Researcher: The target is a DUF4833 domain-containing protein from Segatella, with this sequence: MCFTLTSFCQETPNERQAKKLFFQTYHQFTNPQGCSLSYKLNIAGLYKANGTIWTKGKMQKYIEPKYVGYRDGVNYYKVDLKRKVIEIYNANKKSKYASKFTFNEHDYDYSIADAKGGLLISLNLKKGASSSIKHAKVLLDKKTLYPMSVKVKVAFIWATIHISHFHPNIHDNSIFLFKKSDYPGYTYEDKR

The starting design is an 84-residue minibinder: GFSSFEIIALIILAVVLVVAPYLKRNPNGVSDDELEEAKEILDEMNSVDEFGITDPEERRKIRKAYRAAYRAVKSALRERKKRR

Folding the sequences together gives this model.
Amino acid sequence: MCFTLTSFCQETPNERQAKKLFFQTYHQFTNPQGCSLSYKLNIAGLYKANGTIWTKGKMQKYIEPKYVGYRDGVNYYKVDLKRKVIEIYNANKKSKYASKFTFNEHDYDYSIADAKGGLLISLNLKKGASSSIKHAKVLLDKKTLYPMSVKVKVAFIWATIHISHFHPNIHDNSIFLFKKSDYPGYTYEDKR
Amino acid sequence: GFSSFEIIALIILAVVLVVAPYLKRNPNGVSDDELEEAKEILDEMNSVDEFGITDPEERRKIRKAYRAAYRAVKSALRERKKRR
């Protein structure tokens, strides 16, 4: 009954399914039991980066070639392996740079299609919405529904994030705790 | 959890590093709207000098790439305005 009065909503069955699967995947990253993954970033073949990240609630660890990071829910320790410097930040304080760029997943039109290798979810920014990311694509594995890649378009350049080794559940919470003994000889810069 | 703001910010910074060489290779493959969008992003970044980078040498390289990107985009926009 009520749906006949809302026939002008313009949400198609395709969009509804795309949203359902996107948010299912999105919630895997926010699972209270945590998750981990490895990533490779490629931007137009001109910039490449890679690392591994573990996340559980407010806790996070990442390992990259030049940096190791620990968020224990109170502090953020950024370990610079080249300079042998450890910067300490408040874990809940956003960086001035990062706070200028926002992403609201509800500001997009969603679609889904079969694609080579999986299910492709496309996000296109709604008219009137404001975001630095106008378009995004998420490729899901058909069997696990784990993300295999994420592409985002910033201005005129596509950035591709390849995801591998996705694992739900983190059993050892001690990995998120910074231990000074792991980094002998490092200099500390308290920026809290 | 997984901080989307930090990931988005890092992706945008990495894109900036390739803007100038990308435009040099593809001068006619970018629309006017895309160039204006790039300028808006670069304008927003102009007020934030550190870019979240702590290594002084790496910070200098990123500043150089940012300035090159900004100049390339502004030059391209001026070129498009002359053709209108």
């Amino acid at each position: 009954m009520c749906f006949t009065l809302t026939s002008f909503c313009q949400e198609t069955p395709n969009e509804r399914q795309a949203k359902k699967l996107f948010f299912q995947t999105y919630h895997q990253f926010t699972n209270p039991q945590g998750c981990s993954l490895s990533y490779k970033l490629n931007i137009a073949g001109l910039y490449k980066a890679n690392g591994t990240i573990w996340t559980k609630g407010k806790m996070q660890k990442y390992i990259e070639p030049k940096y190791v990071g620990y968020r224990d829910g109170v502090n953020y320790y950024k370990v610079d392996l080249k300079r042998k410097v450890i910067e300490i930040y408040n874990a809940n304080k956003k960086s001035k740079y990062a706070s200028k760029f926002t992403f609201n997943e509800h500001d997009y039109d969603y679609s889904i299609a079969d694609a080579k290798g999986g299910l492709l979810i496309s996000l296109n920014l709604k008219k009137g919405a404001s975001s630095s990311i106008k378009h995004a694509k998420v490729l899901l594995d058909k069997k696990t529904l784990y993300p295999m890649s994420v592409k985002v378009k910033v201005a005129f350049i596509w950035a591709t994030i390849h995801i591998s080794h996705f694992h739900p559940n983190i059993h050892d919470n001690s990995i998120f705790l910074f231990k000074k003994s792991d980094y002998p000889g490092y200099t500390y810069e308290d920026k809290r | 959890g997984f901080s989307s703001f930090e990931i988005i910010a890092l992706i945008i910074l990495a894109v900036v590093l390739v803007v100038a060489p990308y435009l040099k290779r593809n001068p006619n493959g970018v629309s006017d709207d895309e160039l204006e969008e790039a300028k808006e992003i670069l304008d927003e970044m102009n007020s934030v000098d550190e870019f979240g980078i702590t290594d002084p040498e790496e910070r200098r390289k990123i500043r150089k790439a940012y300035r090159a990107a900004y100049r390339a985009v502004k030059s391209a926009l001026r070129e498009r305005k002359k053709r209108r």

Where does it sit?

Modeller: Its first helix lies across hydrophobic target residues, including Ile43, Phe101, Val154 and Ile157. Its second helix meets the target's Phe156, and the following loop runs past the target's Tyr97. Every structure and change in binding discussed here is computed, not measured.

Researcher: What does aspartate 55 to serine do?

Modeller: This loop aspartate forms a salt bridge with target Lys82 and rests against Arg83. Computed binding stays about the same, so the starting design remains the baseline. Serine only grazes target Glu87 and Tyr89, which suggests that the salt bridge is dispensable.

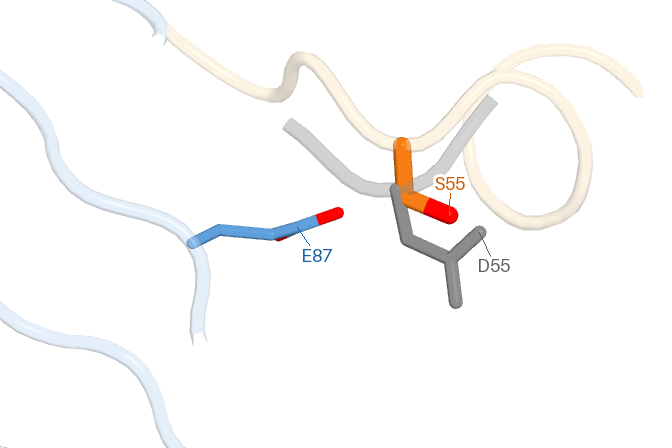
Aspartate 55 to serine near target Glu87, with the old binder overlaid on the new pose, the old side chain gray, the new orange and target residues blue. The close-ups each come from a single predicted structure, whose polar contacts are dashed; a bond that most other predictions lack is treated as absent in the text.

Researcher: And isoleucine 11 to leucine with valine 30 to alanine?

Modeller: Ile11, in the first helix, touches target Val152 and Ile161, while Val30, in a loop, meets target Phe156. There is no real change in computed binding, and neither mutation is kept. Leucine retains Val152 and alanine still reaches Phe156, so these conservative swaps may preserve enough packing.

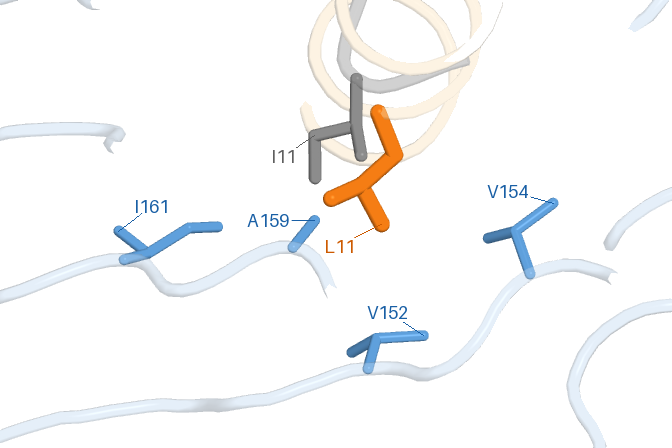
Isoleucine 11 to leucine among target Val152, Val154, Ala159 and Ile161.

Researcher: What about phenylalanine 5 to glutamine with alanine 9 to phenylalanine?

Modeller: Both are in the first helix, Phe5 against target Lys94 and Thr102, Ala9 against target Tyr97 and Ala98. Computed binding holds level, and the baseline stands. Glutamine contacts target Ala98 and Thr102, and the new ring adds target Phe101. Gains and losses may cancel.

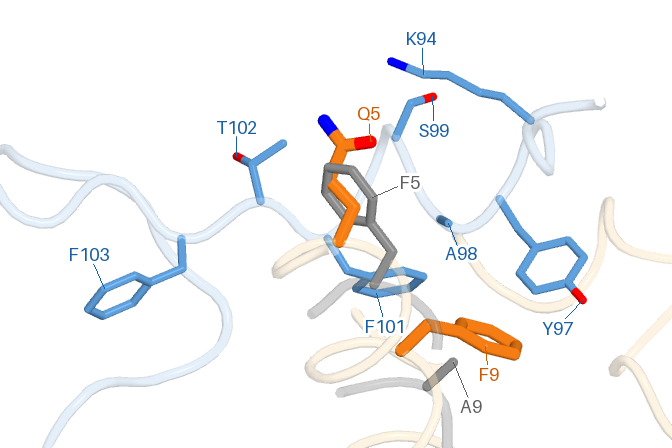
Phenylalanine 5 to glutamine and alanine 9 to phenylalanine, with target Lys94, Tyr97, Ala98, Phe101 and Thr102.

Researcher: How does valine 30 to methionine with proline 56 to alanine fare?

Modeller: Val30 touches target Phe156, and Pro56, at the start of the third helix, touches target Arg83. Computed binding goes down, so the design is dropped. Methionine keeps Phe156, but alanine has no lasting contact, and the binder shifts, its Ile8 leaving target Phe103 and Ile133. Either the longer side chain or the loss of proline's rigidity could be responsible.

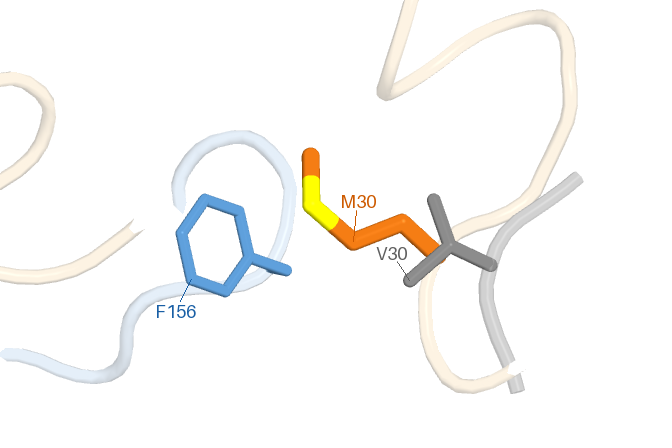
Valine 30 to methionine beside target Phe156, with the old binder overlaid on the new pose.

Researcher: And threonine 54 to tryptophan?

Modeller: This loop threonine hydrogen-bonds to target Arg83 and touches Glu87. The mutation leaves computed binding much as it is and is not kept. Tryptophan lies against target Tyr89 and Lys93, perhaps trading polar contacts for packing of similar worth.

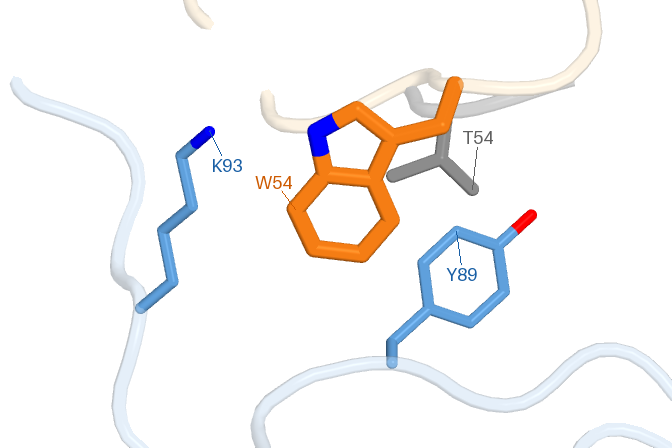
Threonine 54 to tryptophan by target Tyr89 and Lys93, with the old binder overlaid on the new pose.

Researcher: What happens with valine 19 to phenylalanine?

Modeller: Val19, in the first helix, contacts only Phe156 on the target. Computed binding goes up, and this design becomes the baseline. The ring spans target Ala155, Phe156 and Ile157, probably covering nonpolar surface that valine is too short to reach.

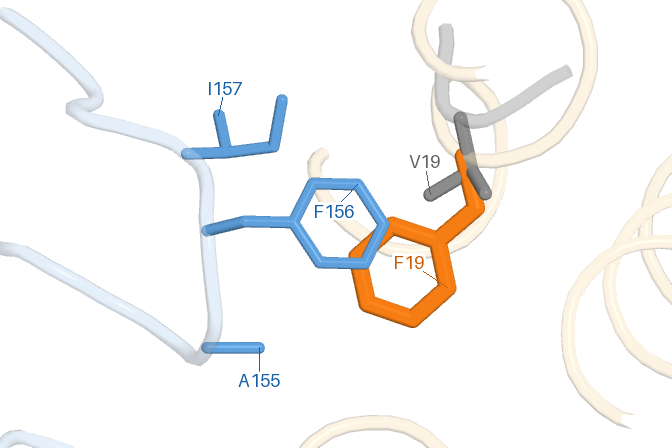
Valine 19 to phenylalanine with target Ala155, Phe156 and Ile157.

Researcher: And isoleucine 11 to phenylalanine with serine 47 to asparagine?

Modeller: Ile11 now touches target Ile161, and Ser47, in the loop after the second helix, just brushes target Lys100. The pair sends computed binding up, and both mutations join the baseline. Phenylalanine reaches Leu41, Val152 and Ala159 on the target's strands, while asparagine makes a backbone hydrogen bond with target Tyr97. The ring plausibly fills that hydrophobic surface better, but neither mutation can take the credit alone.

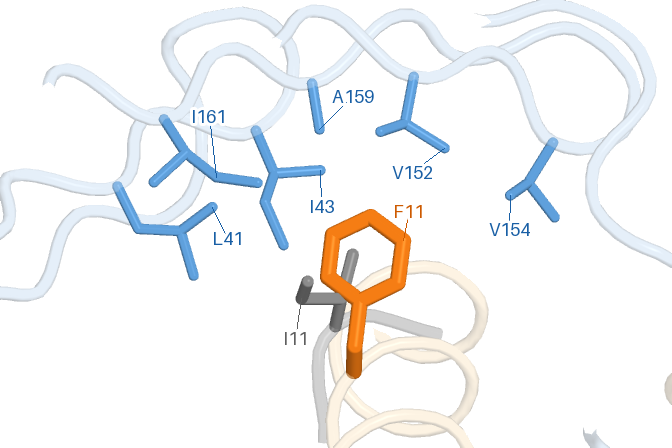
Isoleucine 11 to phenylalanine among target Leu41, Ile43, Val152, Val154, Ala159 and Ile161.

Researcher: What about glutamate 34 to arginine with asparagine 47 to aspartate?

Modeller: Glu34, in the second helix, forms a salt bridge with target Lys153 and touches Ala155 and Phe156. Asn47 has its bond with target Tyr97. Computed binding goes down sharply, and the pair is discarded. The binder cannot be placed reliably, so there are no new contacts to read. Arginine may repel Lys153, though the aspartate could also contribute.

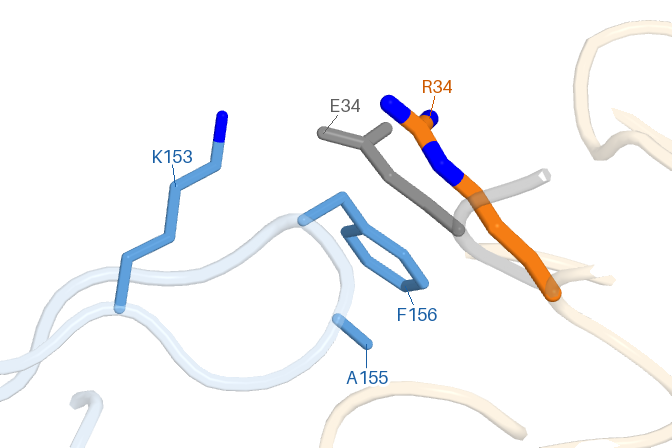
Glutamate 34 to arginine with target Lys153, Ala155 and Phe156.

Researcher: And alanine 14 to serine with arginine 25 to leucine?

Modeller: Both first-helix residues only skim the target, Ala14 at Ile43 and Tyr47, Arg25 at Ala44 and Leu46. Computed binding is essentially unchanged, and the baseline stays. The replacements remain just as peripheral, which probably explains the indifference.

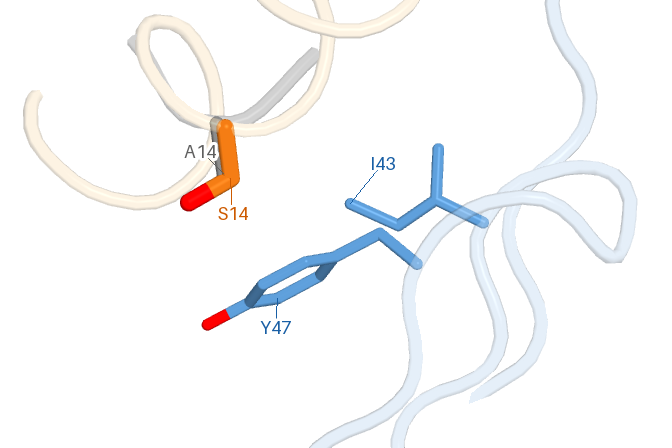
Alanine 14 to serine near target Ile43 and Tyr47.

Researcher: What does glutamate 50 to tyrosine do?

Modeller: In the baseline, this loop glutamate lies against target Lys96 and Tyr97 and forms a salt bridge with the lysine. With tyrosine, computed binding goes down, so glutamate stays. Tyrosine keeps both neighbours and adds backbone hydrogen bonds with target Ser95 and Lys96, but these apparently do not make up for the lost charge pair.

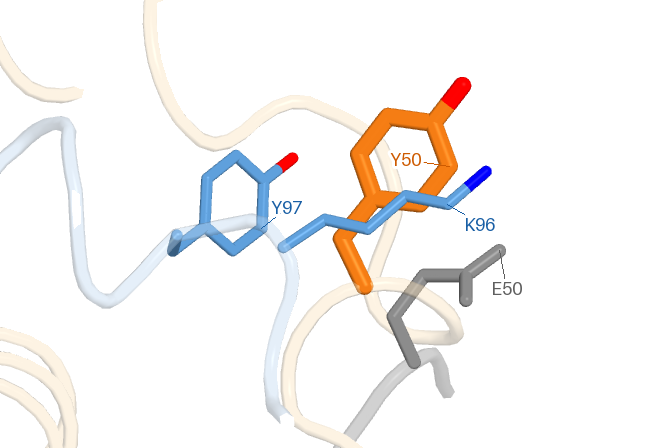
Glutamate 50 to tyrosine beside target Lys96 and Tyr97.

Researcher: And glutamate 50 to phenylalanine with threonine 54 to asparagine?

Modeller: Glu50 pairs with target Lys96, and Thr54 now hydrogen-bonds to target Glu87 and Tyr89. This design takes computed binding down and is set aside. Phenylalanine finds no stable partner, and asparagine keeps only the Tyr89 bond. The missing salt bridge is again a plausible cause, although the two effects cannot be separated.

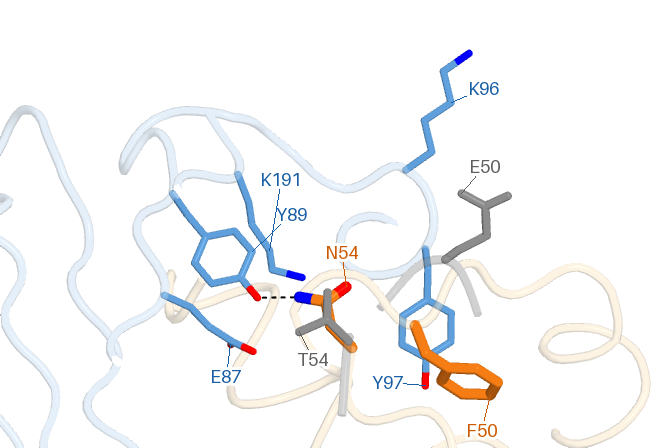
Glutamate 50 to phenylalanine and threonine 54 to asparagine, with target Glu87, Tyr89, Lys96, Tyr97 and Lys191.

Researcher: How about valine 18 to phenylalanine?

Modeller: Val18, in the first helix, sits against target Leu46 and Ile157. Computed binding goes down, and valine is retained. The ring touches target Ile43, Leu46 and Tyr47 but gives up Ile157. Meanwhile binder Ile8 loses target Phe101 and Thr102, and binder Phe11 loses target Leu41, so the extra bulk may disturb how the helix sits.

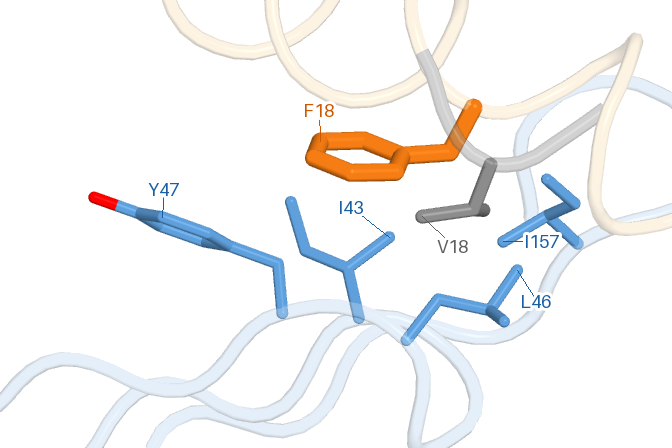
Valine 18 to phenylalanine among target Ile43, Leu46, Tyr47 and Ile157.

Researcher: And alanine 9 to glycine?

Modeller: Ala9 rests on target Tyr97. Removing its methyl group brings computed binding down, so alanine stays. Glycine makes only faint contact with target Phe101, and binder Met45 also loses Tyr97. Lost packing and glycine's tendency to loosen helices are both likely reasons.

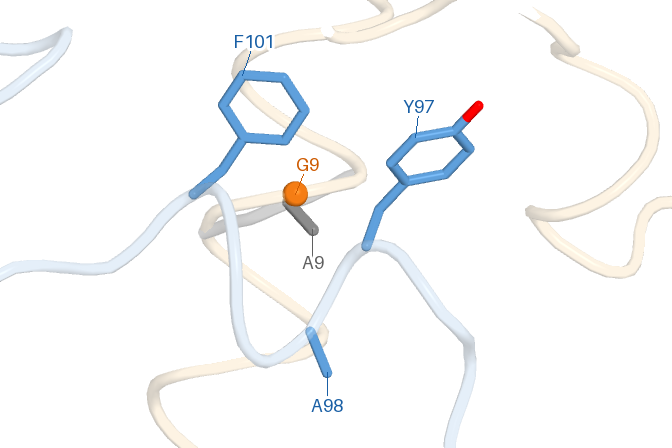
Alanine 9 to glycine with target Tyr97, Ala98 and Phe101.

Researcher: What about proline 21 to glutamate with asparagine 47 to serine?

Modeller: Pro21, in the first helix, touches target Leu46, and Asn47 has its backbone bond with target Tyr97. Computed binding goes down, and neither mutation is kept. Both contacts survive, so they do not explain the result. Binder Ile41 and Met45 do lose target Phe101 and Tyr97, respectively, hinting at an indirect effect of either mutation.

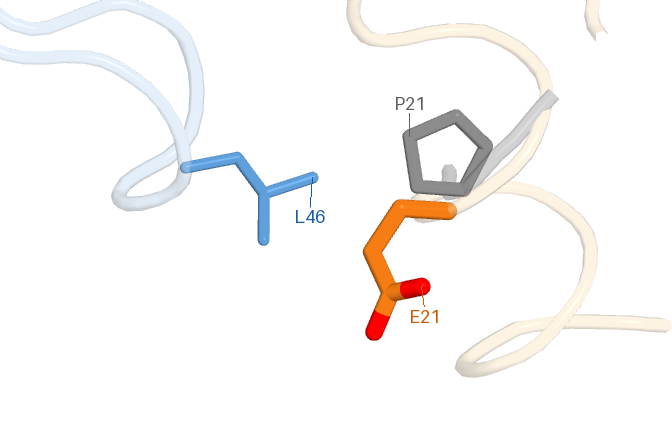
Proline 21 to glutamate beside target Leu46.

Researcher: And leucine 35 to tyrosine with phenylalanine 51 to tyrosine?

Modeller: Leu35, in the second helix, contacts target Phe156, and Phe51, in the following loop, contacts target Tyr97. Computed binding goes a long way down, leaving the baseline in place. No dependable arrangement of the complex emerges, so contacts cannot say why. Extra bulk at 35 or a buried hydroxyl at either position might disrupt packing.

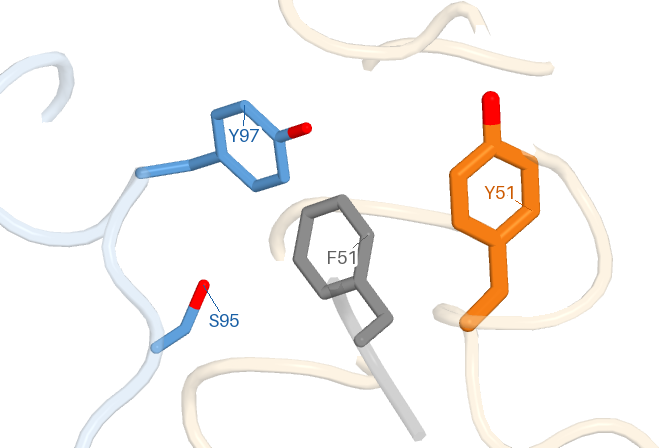
Phenylalanine 51 to tyrosine near target Ser95 and Tyr97.

Researcher: Which design is best overall?

Modeller: The one carrying valine 19 to phenylalanine, isoleucine 11 to phenylalanine and serine 47 to asparagine. Its computed binding is far above the starting design's, and its interface is predicted with confidence.

Its sequence is: GFSSFEIIALFILAVVLVFAPYLKRNPNGVSDDELEEAKEILDEMNNVDEFGITDPEERRKIRKAYRAAYRAVKSALRERKKRR

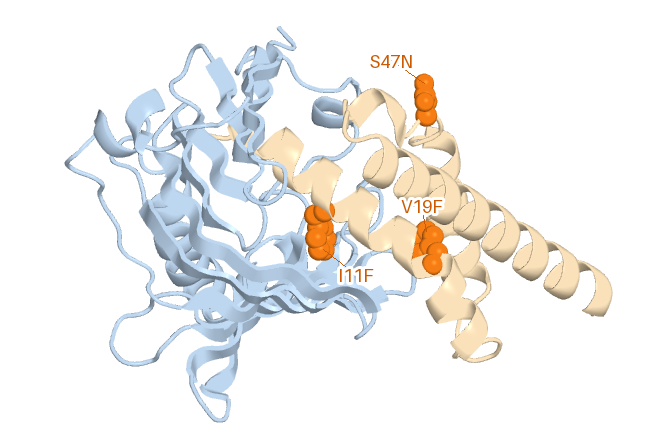
The whole final complex, with the target pale blue, the binder pale orange and side chains that differ from the start as orange spheres.

Researcher: So what does this target want from a binder?

Modeller: The predictions favor a hydrophobic first helix, with binder Ile8, Ile12 and Val15 along the contact face and aromatic rings at selected positions. Phenylalanine at 19, against target Ala155 to Ile157, has the clearest support. Phenylalanine at 11, over the target's strands, is favored together with asparagine at 47. The predictions also favor keeping glutamate at 50 opposite target Lys96 and, less certainly, at 34 opposite target Lys153. Binder positions 14, 25 and 55 appear tolerant.

They disfavor phenylalanine at 18, glycine at 9 and aromatic replacements at 50. On the evidence of paired mutations only, they also favor leaving the binder's Pro21, Leu35, Phe51 and Pro56 alone, and avoiding methionine at 30, arginine at 34 and aspartate at 47.